# Designing a minibinder against UDP-N-acetylglucosamine kinase

The target was UDP-N-acetylglucosamine kinase from Actinomycetes, possibly a single domain of it. Its site consisted of an exposed strand with neighboring helices and loops.

Target sequence: MIDPVEVERYRLSEAENQRIFRERIVPDLLEGRTPQETPTVVFLVGQPGAGKSKVTEMVATALNRHGGFADIDSDLYKPYHPTYDALMAQDDTLMAAYTRADGRAWMAQAEEYVRSYGLHAIIQETSQNAQAVEDKMRAYRQSGARIEGLFMGVPKALSDQGIVNRYFEQLADRG

Starting binder, 68 residues: MRRPRRRVYAVEPGDLSPEAQRIVDEAEEELRRAGDLLQRIKALLDFQLRQAEKGSAPVIFVFRWEDE

Here is the predicted structure of the unmutated complex.
Amino acid sequence: MIDPVEVERYRLSEAENQRIFRERIVPDLLEGRTPQETPTVVFLVGQPGAGKSKVTEMVATALNRHGGFADIDSDLYKPYHPTYDALMAQDDTLMAAYTRADGRAWMAQAEEYVRSYGLHAIIQETSQNAQAVEDKMRAYRQSGARIEGLFMGVPKALSDQGIVNRYFEQLADRG
Amino acid sequence: MRRPRRRVYAVEPGDLSPEAQRIVDEAEEELRRAGDLLQRIKALLDFQLRQAEKGSAPVIFVFRWEDE
């Protein structure tokens, strides 16, 4: 059972959270992409196992032809928590619970970085709250981005074969 | 602010199957009935979840935010 008091004890101070973002996450995951006059921000919305990795690869290939992109995926940020490795060794359910708040804070900082630098981005959207999704899309739109959403209704039992490439051809050509 | 029509793609080898086309047609009808952006996003979230749990063919909706 996850104890809320224990979850709070693992939460980093705001200063430590921001220092890890600035000193490790930015150099590792966000620097080196080319600012765009009109960035394209692609929301990937789908259930685990819905072929999301394959679609991510196809979008990434297209965006890498046009200056790179930021991958906004909470699973990329959680390992930066100082206790992540120890928690994973014990119980990955504890890992998720104890790193959630700091992971969300890093996600928000990464999204602000993307908006302020005008980067192409792939947003690994996991929310089922329509208002939260709209708010995030609107924030990117207000920062000057072109918004695209791939809402993946792929049955969990099916393989991820046979992805139709028409969308990706347009994305790759656009520049 | 309004959104134009969105393109929809099925995830499968070759052309869309009749079932995939039916799923696309039904989803587009639901989106046509949505009155604003929030309702359209809700419809898309509901659709992708329902297809993930109960669908028999892969479908990916492409949503684009455009000014019109």

The binder's second strand paired with target G149, F151 and G153, while its second helix lay against target A130, E134 and F151. Each variant was built on the current lead and compared with it. All structures and changes in binding described here were predicted, not measured.

## The strand and the helix

The first variant was P13Y+V62R. Binder P13 had grazed target Q161 and G162, and strand residue V62 had packed on target L150 and Y167. Predicted binding came out far stronger than for the starting design, and this became the current lead. Y13 made no steady contact. R62 still packed on L150 and formed a salt bridge with target E148, despite the nearby positive charge of target R146. That bridge plausibly helped, although neither substitution was tested alone.

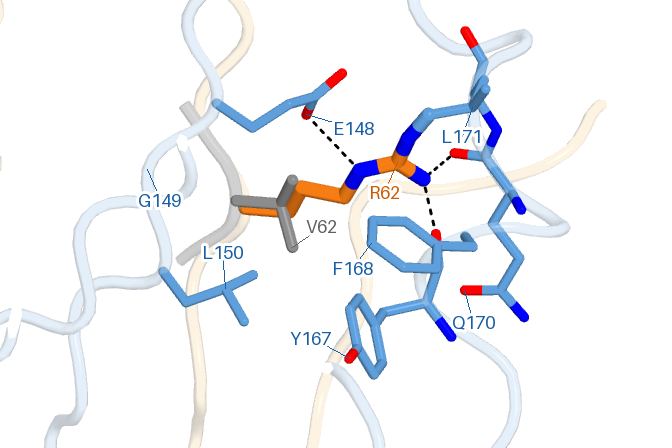
V62R near target E148, L150 and Y167, with the old side chain gray, the new one orange and target residues blue. The close-ups each come from a single predicted structure, whose polar contacts are dashed; some don't hold up in repeat predictions, and the text doesn't count them.

In L38E+L44M+E66Y, the helix leucines had packed on target A130 and E134 (L38) and F151 (L44), while loop residue E66 had brushed target R141. This binder was predicted to stick far worse than the current lead. M44 kept its contact and Y66 gained hydrogen bonds to target R141, R146 and E148. However, E38 sat near the likewise negative E134, and repulsion may have outweighed those gains.

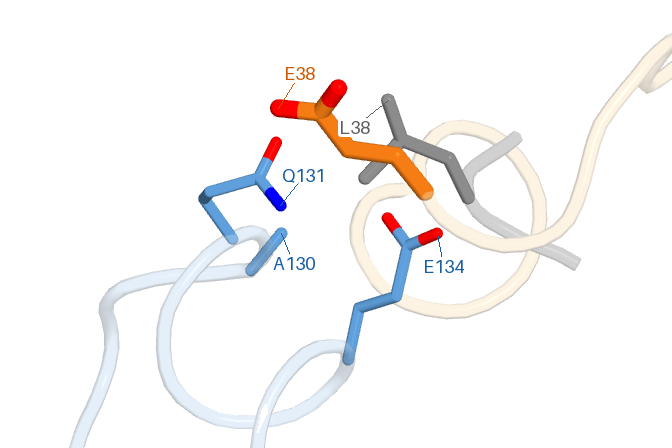
L38E beside target A130, Q131 and E134.

## The loops and their neighbors

S56N changed a binder loop residue that had only skimmed target P155 and L158. Engagement was predicted to be severely impaired, and no reliable bound arrangement emerged. Such slight contacts did not explain the loss; perhaps serine suited the loop's shape.

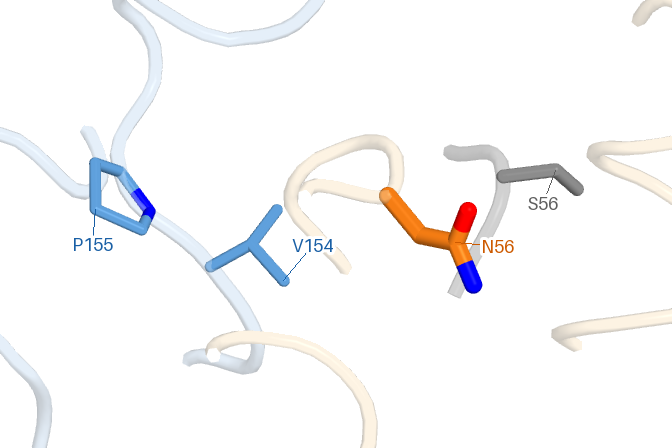
S56N near target V154 and P155.

L44F+R62N+W65E replaced the leucine on target F151, the arginine paired with target E148, and a loop tryptophan lying across target M137, R138, R141 and I147. The model expected binding to fall sharply and could not place the binder with confidence. Losing both a salt bridge and a broad aromatic surface was a plausible cause, but the effects could not be separated.

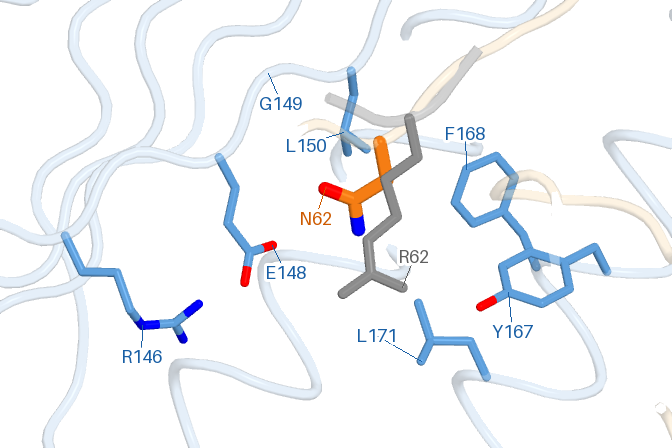
R62N near target R146, E148 and L150.

R5L+L44I combined a binder loop position that had no steady contact with the helix position on target F151. Predicted binding came out far weaker, again without a dependable complex. Isoleucine branches close to the backbone and may have suited the helix poorly, though R5L could also have contributed.

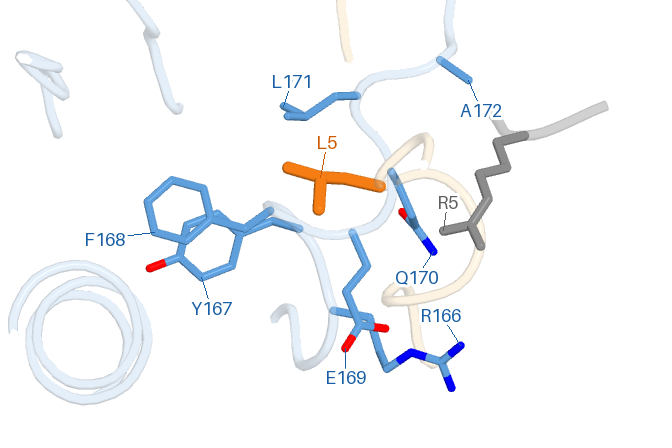
R5L, laid onto the earlier design's pose, near target R166 through A172.

## The packing around target F151

L45A shortened a helix side chain that had packed on target Q128, A130 and F151. This binder was predicted to stick far worse than the current lead, and its placement was uncertain. Alanine probably left a hydrophobic space unfilled.

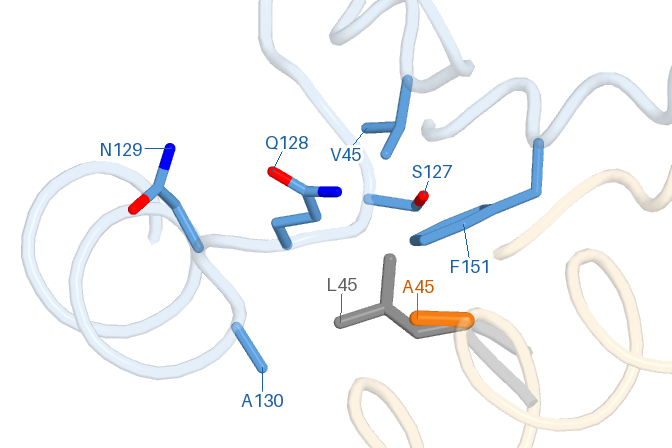
L45A among target Q128, A130 and F151.

L45D put a charge in place of the same leucine. Engagement was again predicted to be greatly impaired, with no trustworthy arrangement. Aspartate is short and costly to remove from water, so both results suggested a need for nonpolar bulk.

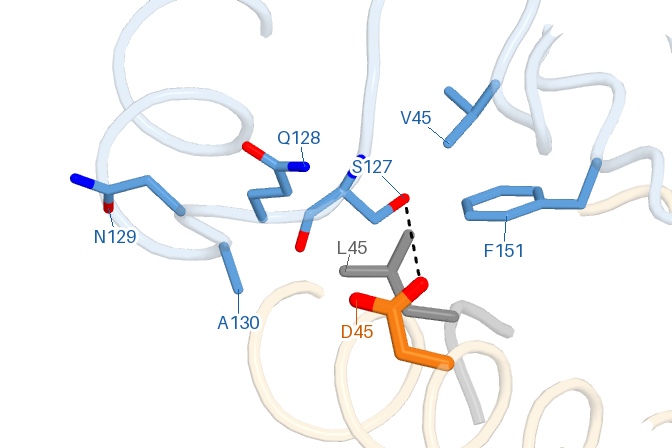
L45D among target Q128, A130 and F151.

F61L changed a strand residue that had met target F151 through backbone hydrogen bonding. The model expected binding to rise, and this became the current lead. L61 kept the backbone pairing, while binder L38 gained packing on target Q131 and binder I60 on target Y167. The benefit seemed indirect, perhaps from a better fit between the binder's strand and helix.

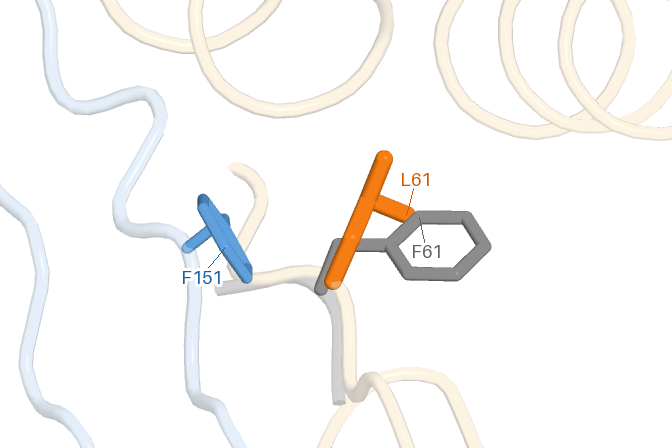
F61L beside target F151.

S56N+F63L altered the lightly touching loop serine and a strand phenylalanine packed on target M137, G149 and F151. Predicted binding came out weaker than for the current lead. N56 had no steady contact, L63 no longer reached M137, and the binder shifted, losing the backbone bond between its V59 and target G153. The smaller side chain may have mattered, but S56N had already been unfavorable alone.

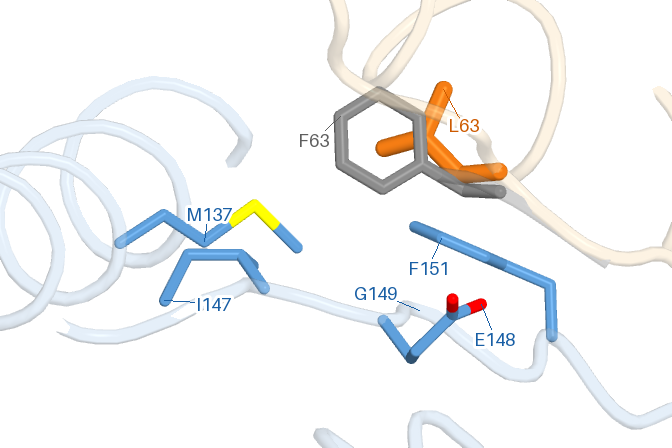
F63L near target M137, G149 and F151.

## The two ends of the helix

F47H replaced a helix ring that rested on target G153 in the current lead. This binder was predicted to stick far worse. H47 made no steady contact, and binder A52 lost its backbone bond to target K156. Glycine leaves its backbone exposed, and phenylalanine probably covered it better than the more polar histidine.

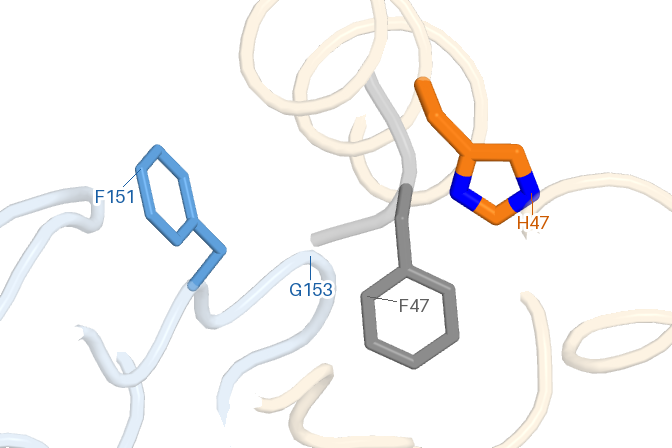
F47H near target F151 and G153.

In Y13F+A52E+S56N, binder Y13 had lacked steady contacts, S56 had barely met the target, and A52 had packed on target Q47 and K156, bonding to the latter's backbone. Engagement was predicted to be strongly impaired. F13 reached target R166 and Y167, but the binder shifted: E52 moved onto target V154, losing the backbone bond, and binder F47 and Q51 left G153. S56N was again a suspect, without being isolated here.

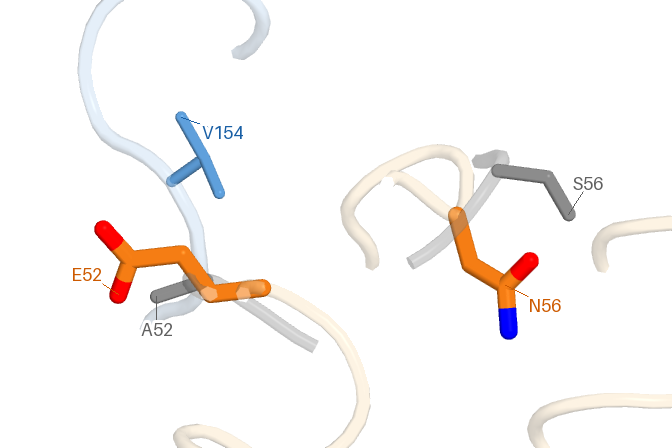
A52E and S56N near target V154, with the old binder laid onto the new pose.

L37N+A52E+W65F changed the leucine on target E134, the alanine at target K156, and the tryptophan across target M137, R138, R141 and I147. The model expected binding to rise, and this became the current lead. N37 only grazed the target, E52 kept the backbone bond, and F65 retained the tryptophan's packing while adding target E134. Binder V8, A10 and I41 also gained contacts with target L171, Y167 and F151, respectively. Better overall seating was a reasonable inference, with no single substitution taking the credit.

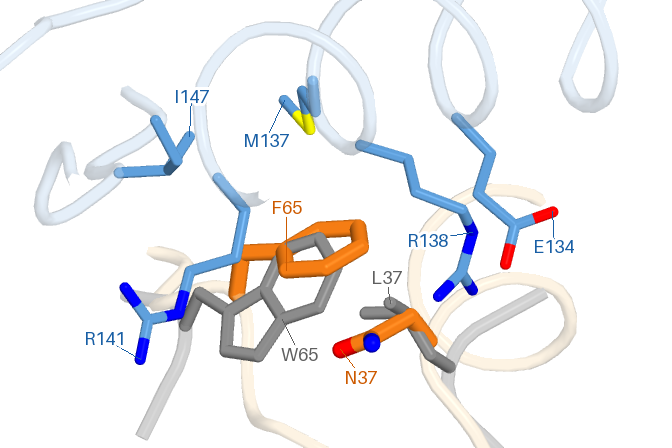
W65F and L37N near target E134, M137, R138, R141 and I147.

I41F enlarged a helix residue packed on target A130, V133, E134 and F151. Predicted binding came out far weaker than for the current lead. The ring reached target V45 and M137, but the binder shifted and its V8, A10 and F47 lost their contacts. The space apparently could not take a ring without displacing the binder.

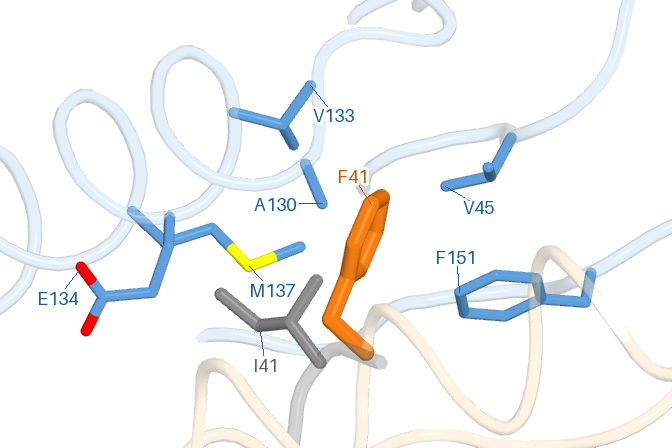
I41F among target V45, A130, V133, M137 and F151.

L44I+Q51I changed the leucine on target F151 and a helix glutamine hydrogen-bonded to the backbone of target G153. This binder was predicted to stick far worse. I44 still touched F151 and I51 packed on target G153 and P155, but isoleucine could not supply the side-chain hydrogen bond. That loss, or placing β-branched residues in the helix, may have been responsible.

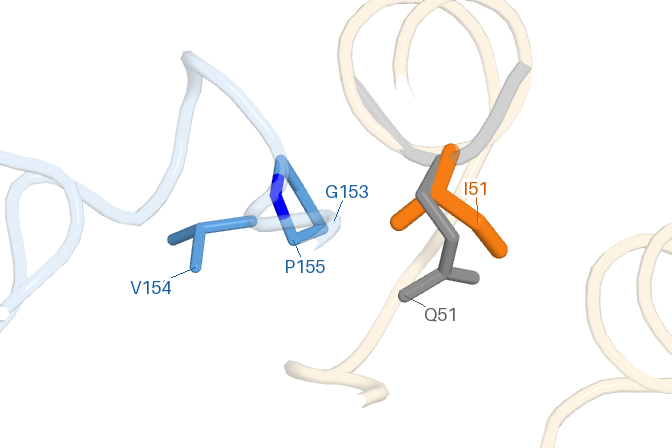
Q51I beside target G153, V154 and P155.

## The flanks of the paired strands

I60Y replaced a strand residue packed on target L150, M152 and F168. Engagement was predicted to be impaired. Y60 reached target V55, but both it and binder P58 lost contact with F168. The compact isoleucine probably fitted this hydrophobic patch better.

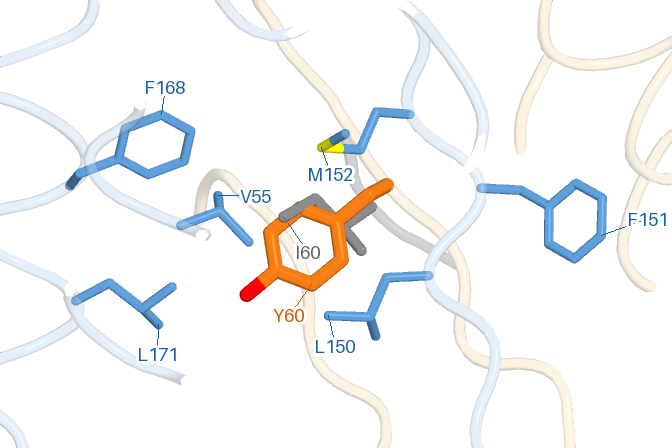
I60Y among target V55, L150, M152 and F168.

E52K reversed the charge of the binder residue that packed on target K156 and bonded to its backbone. The model expected binding to hold about level, and the current lead was retained. K52 made the same contacts, suggesting that backbone position mattered more than charge.

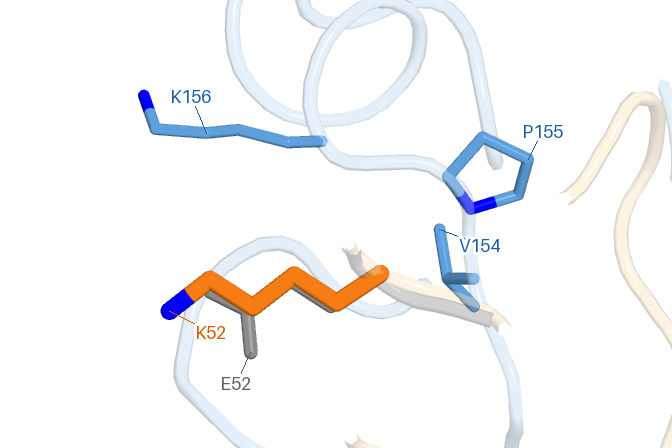
E52K near target V154, P155 and K156.

V8F+L44V+L45Y changed a first-strand valine on target L171, the leucine on target F151, and the leucine on target Q128, A130 and F151. Predicted binding came out weaker than for the current lead. V44 stayed on F151, and Y45 added packing on target V45 and a hydrogen bond to the backbone of target S127. However, F8 made no steady contact, and binder I41 and K42 lost F151 and A130, respectively. The gains at Y45 apparently did not offset the losses elsewhere.

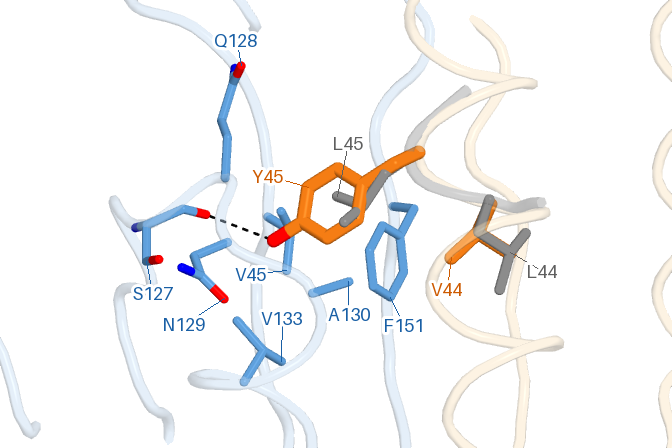
L45Y and L44V near target V45, S127, Q128, A130 and F151.

## What the target wanted

The best design carried P13Y+L37N+A52E+F61L+V62R+W65F. It was predicted to bind far better than the start, with a confidently modelled interface.

Final binder: MRRPRRRVYAVEYGDLSPEAQRIVDEAEEELRRAGDNLQRIKALLDFQLRQEEKGSAPVILRFRFEDE

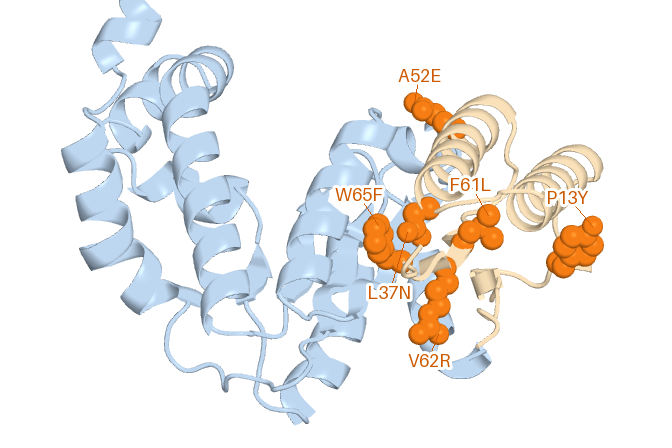
The final complex, with the target pale blue, the binder pale orange and side chains that differ from the start as orange spheres.

The predictions favored a binder strand paired through V59, L61 and F63 with target G153, F151 and G149. Along it, they favored a compact hydrophobic residue at position 60, arginine at 62 facing target E148, and aromatic rings at 63 and 65 over target M137, although the evidence at those last three positions came from combined substitutions.

On the binder helix, they favored I41 and L45 against target A130 and F151, and F47 on target G153. Less directly, they supported L38, L44 and a hydrogen-bonding Q51. Position 52 accepted either charge.

They argued against a short or acidic residue at binder position 45, bulky rings at 41 or 60, histidine at 47, asparagine at 56, and possibly acid at 38 beside target E134. New local contacts often accompanied weaker predicted binding when the helix or strand lost its hold elsewhere.